# Mutating a minibinder against riboflavin kinase

The target was riboflavin kinase from Thermoprotei.

Target sequence: MRLEGKVVSGSGRGRYFVSLPIYYLLFTEILNEEPYPGTLNVEVNTPVSDIERLCRPQSVRNVLFEGRLYGGFRYWLGSVGRDSATAVDAVIVRPNLSKHHEGVLEVVSSKYLRELLDVRDGDYVQLELRCF

Starting binder sequence: NRVKIYYREFKEEGGSSLEEFFLYMARLIDELEKENKGEDEAIRRLKKEFLALAEFFLERGMDSPDLREAIEILKRYD

Computed backbone of the complex, before any changes:
């Protein structure tokens, strides 16, 4: 499934999220590489609920760990790029408890995507989602 | 994040998989406990953390001999 979206700013929660031990090890497993501590937030025109219905994600359940609730997430393996020729491998994520509006996906990579793709807020990227 | 530091050290020593990392950590923690006669609170917290992480990955589907051995080591002397 191919989507175009606009790079948007986050609240800094992506850096914290990827840095927590449970998520760090999860993304290391999923990526087969150490994740960059942060996410690229991408706003798409299709509601994420519709994306999930048309393109089945993989999922990680919410976890109670040492008395704290860690939110799970839906995810797709895929890629992100300015076009198909510049695409890099990524994990496209929708947290179960997301505070973002319905059109925002979070992109996790082993690379610092803003630097690698030379993108900033307002720029457009293409996402490829591998349906599960 | 000390998990990140341990993982990088494991990789630098030639480690390859996450299940191997759990076994590496289980053995390291076991040695540290023996060296400190089980009396270091920081080591006990580290052990509890890695046991909970290993059990989470087992439930998720990482069912391997290395991960099961890691869990057995981490449950020792509870």
């Amino acid at each position: 499934m191919r989507l175009e979206g606009k790079v948007v700013s986050g609240s800094g929660r992506g850096r914290y999220f990827v840095s927590l031990p449970i998520y760090y090890l999860l993304f290391t497993e999923i990526l087969n590489e150490e994740p960059y501590p942060g996410t690229l937030n991408v706003e798409v025109n299709t509601p994420v609920s519709d994306i999930e219905r048309l393109c089945r994600p993989q999922s990680v359940r919410n976890v109670l760990f040492e008395g704290r609730l860690y939110g799970g997430f839906r995810y797709w393996l895929g890629s992100v790029g300015r076009d198909s020729a510049t695409a890099v491998d990524a994990v496209i994520v929708r947290p179960n408890l997301s505070k973002h509006h319905e059109g925002v996906l979070e992109v996790v990579s082993s690379k610092y995507l803003r630097e690698l793709l030379d993108v900033r807020d307002g720029d457009y990227v293409q996402l490829e989602l591998r349906c599960f | 994040n000390r998990v990140k530091i341990y993982y990088r050290e494991f990789k630098e020593e030639g480690g390859s998989s996450l299940e191997e990392f759990f076994l590496y950590m289980a053995r390291l923690i076991d040695e540290l406990e023996k060296e400190n006669k089980g009396e270091d609170e920081a080591i006990r917290r580290l052990k509890k953390e890695f046991l909970a992480l290993a059990e989470f990955f087992l439930e998720r589907g990482m069912d391997s001999p290395d991960l099961r051995e890691a869990i057995e080591i981490l449950k020792r002397y509870d």

All structures and changes in binding described here were predicted, not measured.

## 1. K48N

K48, on the binder's third helix, only grazed the target's E66. Replacing it with asparagine was predicted to leave the complex about as stable. N48 was just as peripheral, so the charge probably contributed little. The starting design remained the parent sequence, the best so far and the basis for the next mutant.

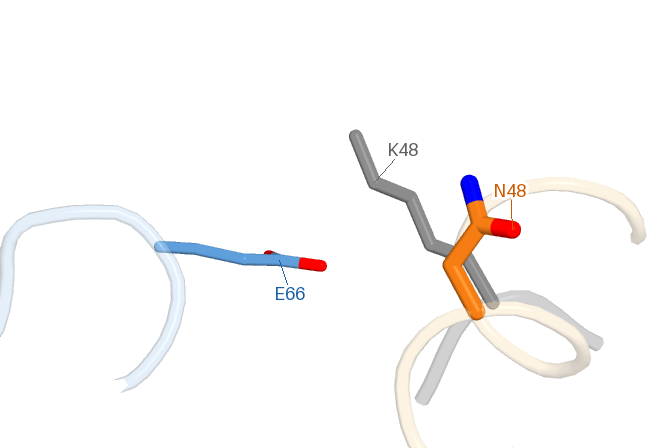
K48N near target E66, with the old side chain in gray, the new one in orange and target residues in blue. The close-ups each come from a single predicted structure, whose polar contacts are dashed; the description keeps to bonds found in a majority of the models.

## 2. R60K

Binder R60, also on helix 3, lay against target L26 and formed a salt bridge with E29. Lysine was predicted to destabilize the complex. K60 gave up both contacts and hydrogen-bonded to the backbone of target S59 instead, while neighboring contacts shifted. Positive charge alone was apparently not enough, perhaps because arginine's longer, flatter end reached E29 better.

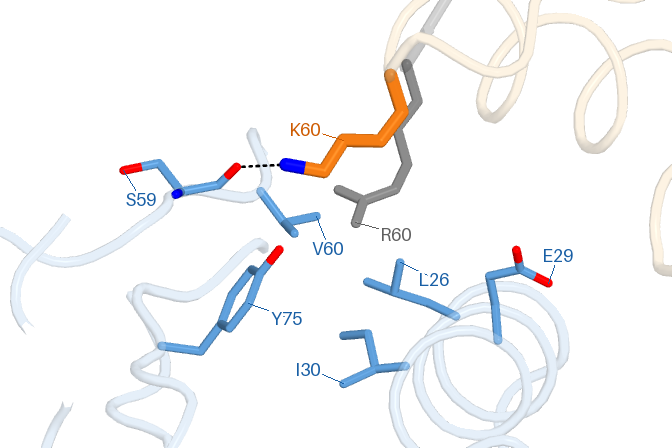
R60K with target L26, E29 and S59.

## 3. L53I

L53, in the middle of binder helix 3, touched target I22, L25 and F65. Its isomer isoleucine was predicted to stabilize the complex, and this mutant became the parent sequence.

I53 contacted target P21 and I22. Elsewhere, binder F56 gained V60 and R61, and binder F22 took over from L18 in touching L25. Branching closer to the backbone may have let the helices settle more snugly on this hydrophobic patch.

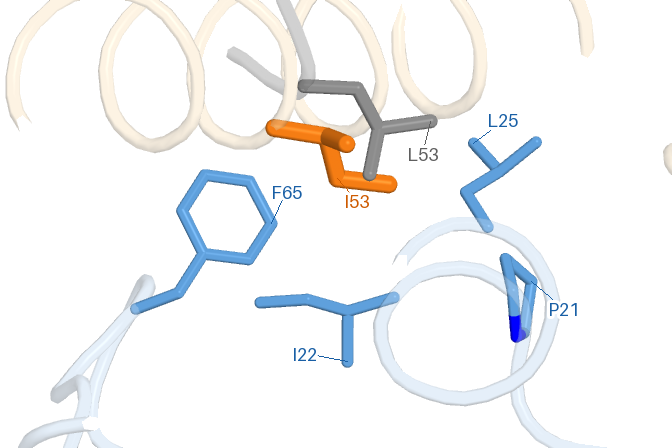
L53I among target P21, I22, L25 and F65.

## 4. F57H

One turn along, binder F57 rested on L25, L26 and E29 of the target's helix. The prediction for histidine was a strongly destabilized complex. H57 kept only L26, and binder F56 lost target R61. A smaller, more polar ring was probably a poor cover for two leucines.

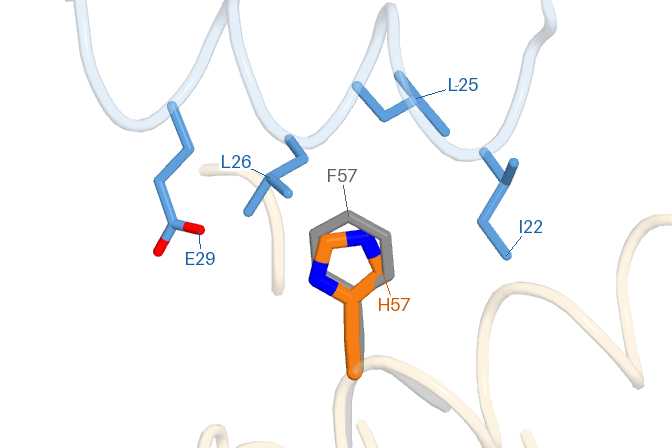
F57H facing target L25, L26 and E29.

## 5. M62L

M62, in the binder loop after helix 3, leaned on target E29. Leucine was predicted to destabilize the complex. L62 found no lasting partner on the target, suggesting that methionine's longer, flexible chain suited this gap better.

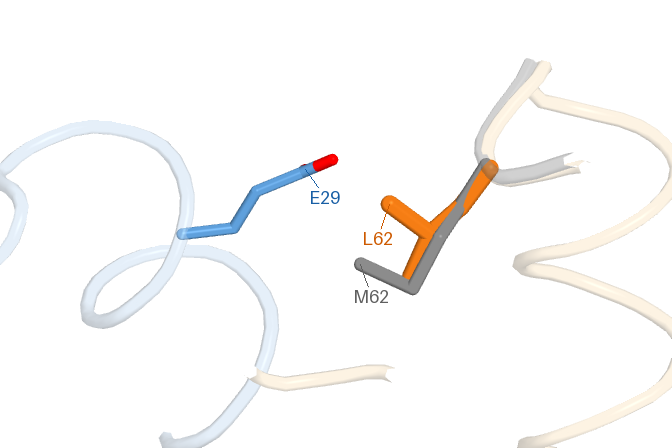
M62L beside target E29.

## 6. E59W

Binder E59, on helix 3, formed a salt bridge with R61 in a target loop. Exchanging it for tryptophan destabilized the modelled complex. W59 hardly reached R61, and two other contacts disappeared: binder F56 with R61 and binder E49 with F65. The bulky ring evidently did not make up for the lost charge pair.

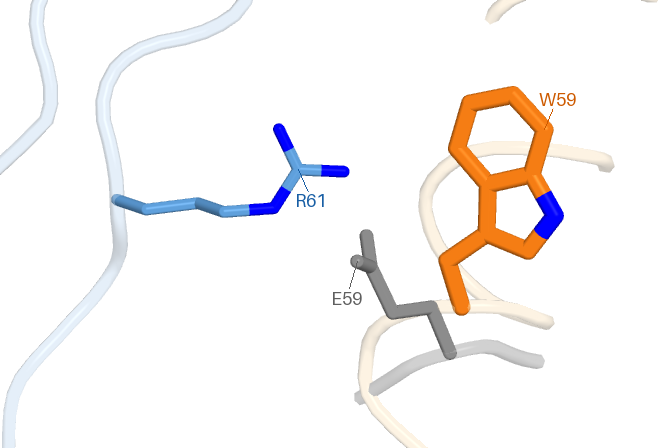
E59W next to target R61.

## 7. R60F

This mutant put phenylalanine in place of binder R60, the partner of target L26 and E29. It was predicted to destabilize the complex. F60 touched L26 and V60 but could not form the salt bridge. As with lysine, binder F57 also lost E29, so arginine may have helped hold this part of the interface together.

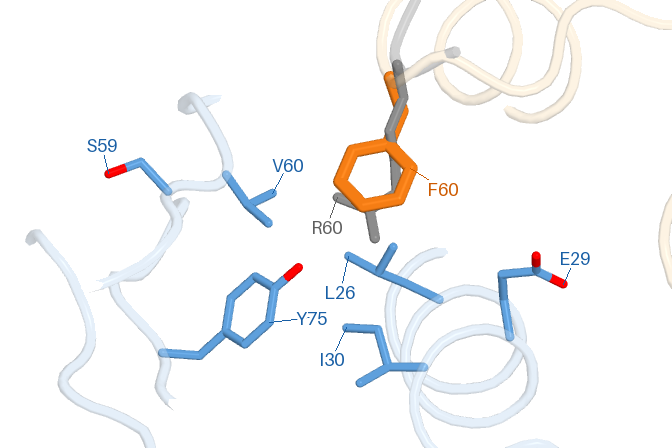
R60F with target L26, E29 and V60.

## 8. R8V

On binder helix 1, R8 lay along target E34 and made a salt bridge with it. Valine was predicted to destabilize the complex severely. Short and uncharged, V8 scarcely met E34. Losing the charge pair was the likeliest cause, though valine's weak preference for helices may have added to it.

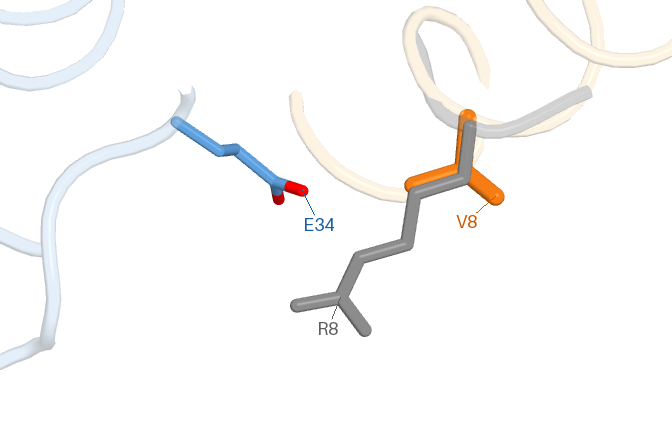
R8V opposite target E34.

## 9. K4V

K4, near the start of binder helix 1, touched target Y24 in the parent sequence. Valine made little difference to predicted stability and was not kept. V4 still met Y24, suggesting that the ring needed only a small nonpolar surface. Binder M62 lost E29 without an evident cost, so that contact alone may not explain the M62L result.

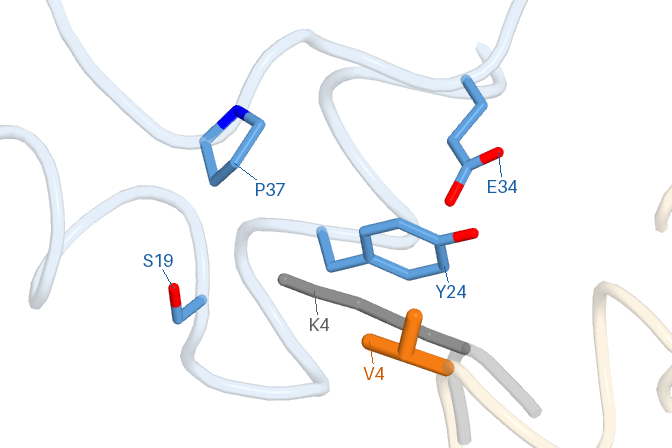
K4V with target Y24 and E34.

## 10. L18K

L18, on binder helix 2, sat against target E29. With lysine there, the complex was predicted to be much less stable. K18 still touched E29 but formed no salt bridge, while binder R60 and M62 both lost their contacts with that glutamate. A charge at this hydrophobic position may have disturbed the local packing or repelled R60.

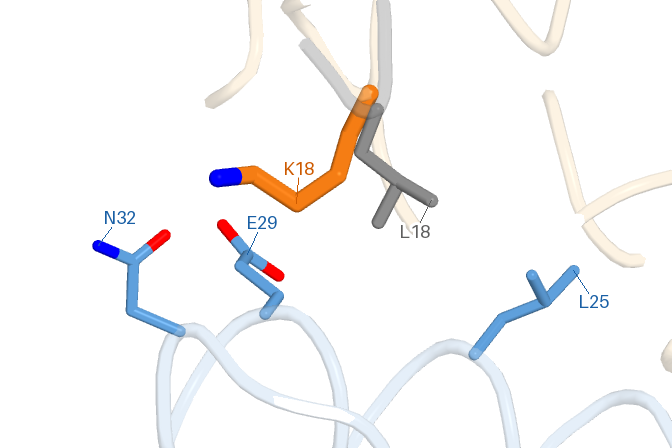
L18K near target L25 and E29.

## 11. F50Q

Binder F50, on helix 3, touched target L25. Glutamine was predicted neither to stabilize nor to destabilize the complex appreciably, and the parent sequence stood. Q50 made no persistent target contact. The ring was perhaps dispensable because binder F21, F22 and F57 also covered L25.

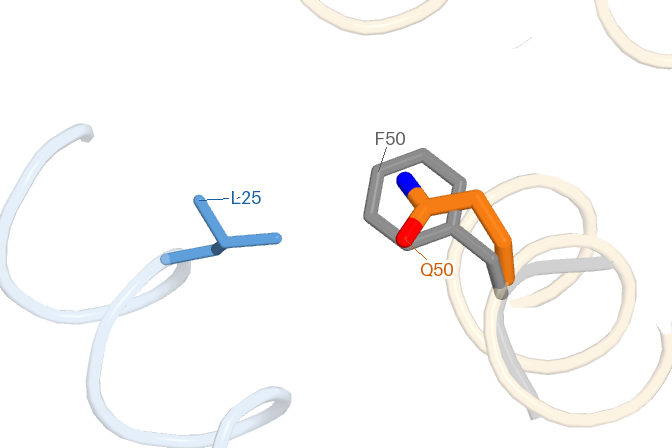
F50Q beside target L25.

## 12. K4P

Here proline replaced binder K4, which touched target Y24. The mutation was predicted to stabilize the complex and joined L53I in the parent sequence.

P4 also touched Y24, so the contacts did not explain the gain. Proline fits well in a helix's first turn, and its rigid ring may have held the start of helix 1 in a useful shape, something valine could not do.

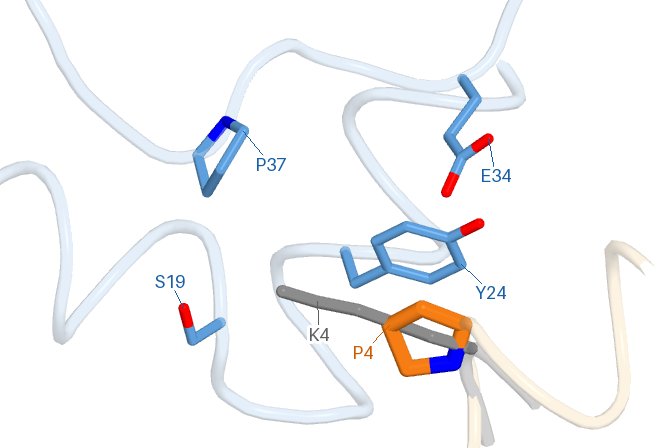
K4P with target Y24 and E34.

## 13. L18M

Binder L18, still resting on target E29, was changed to methionine. Predicted stability stayed about level, and leucine was retained. M18 spread across target L25, T28 and E29, but binder R60 lost its salt bridge to E29. Gain and loss may have cancelled. Unlike lysine, methionine kept the position nonpolar.

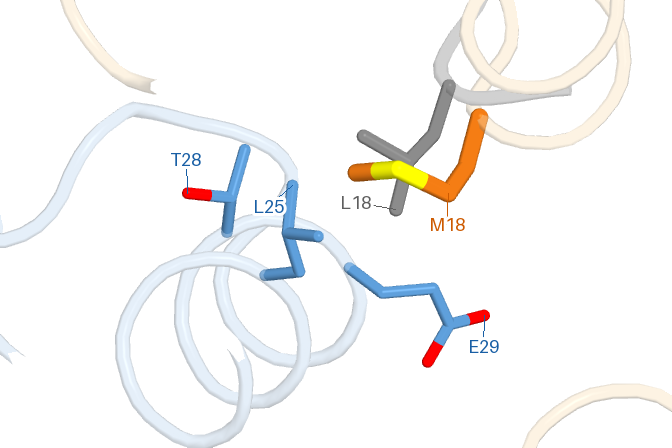
L18M against target L25, T28 and E29.

## 14. A52F

A52, on binder helix 3, touched only F65 on a target strand. Phenylalanine was predicted to stabilize the complex and was carried into the parent sequence.

F52 kept F65 and added target I22 and V63. The ring seemed to fill a hydrophobic space between the target's helix and strand that alanine was too small to occupy.

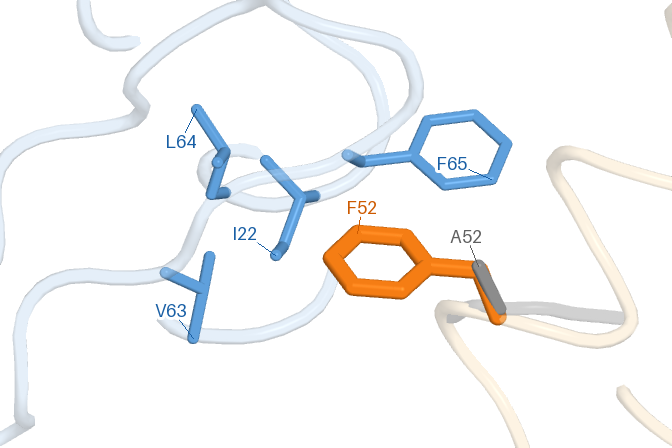
A52F among target I22, V63 and F65.

## 15. L18M with F52 present

Methionine again replaced binder L18 beside target E29, now in the parent sequence containing F52. The modelled complex was about as stable as before, so leucine stayed. M18 again reached L25, T28 and E29, while binder R60 traded its salt bridge for a hydrogen bond to the backbone of target S59. The extra contacts seemed to come at the same price.

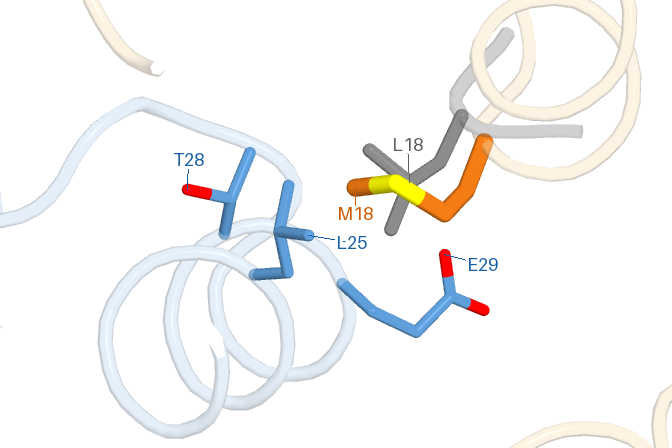
L18M with target L25, T28 and E29.

## 16. K48R

Binder K48 lightly brushed target F65 and E66. Arginine left the predicted stability essentially unchanged and was not adopted, even though R48 formed a salt bridge with E66. At the edge of an interface, competition from water can leave such a pair worth little, which would also fit the tolerance for asparagine.

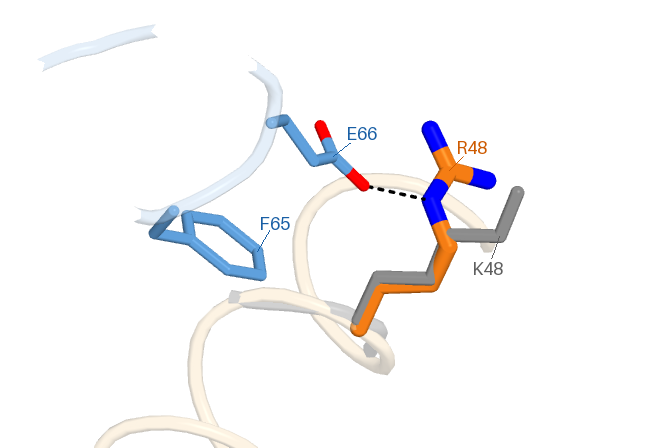
K48R near target F65 and E66.

## 17. N1S

The binder's first residue, N1, hydrogen-bonded to the backbone of target S19 and touched S19 and P21. Serine had no clear effect on predicted stability, and the parent sequence stood. S1 kept only P21, suggesting that a hydrogen bond from this probably mobile end contributed little.

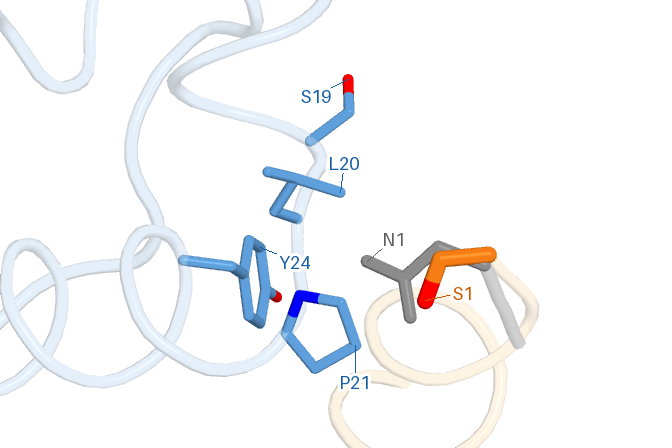
N1S near target S19 and P21.

## What the target wants from a binder

The best design was K4P+A52F+L53I. It was predicted to form a far more stable complex than the starting design, with a confidently modelled interface.

Final binder sequence: NRVPIYYREFKEEGGSSLEEFFLYMARLIDELEKENKGEDEAIRRLKKEFLFIAEFFLERGMDSPDLREAIEILKRYD

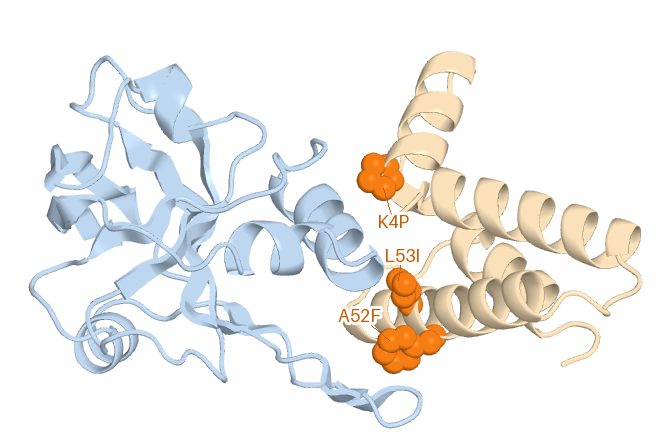
The final complex, with the target in pale blue, the binder in pale orange and the mutated side chains as orange spheres.

The predictions favored a hydrophobic face on binder helix 3, covering target P21, I22, L25, L26, V63 and F65. That meant a large ring at 52, isoleucine over leucine at 53, and phenylalanine over histidine at 57. Binder F56 also made broad contact, though it was never mutated.

Around that face, the predictions favored three charge pairs: binder R8 with target E34, binder E59 with target R61, and binder R60 with target E29. They also preferred proline at binder position 4, a nonpolar side chain at 18 and methionine over leucine at 62. Positions 1, 48 and 50 tolerated the substitutions tried.

The changes to avoid, on these predictions, were added polarity at 57, positive charge at 18, hydrophobic replacements for the three paired charges, and even lysine for R60.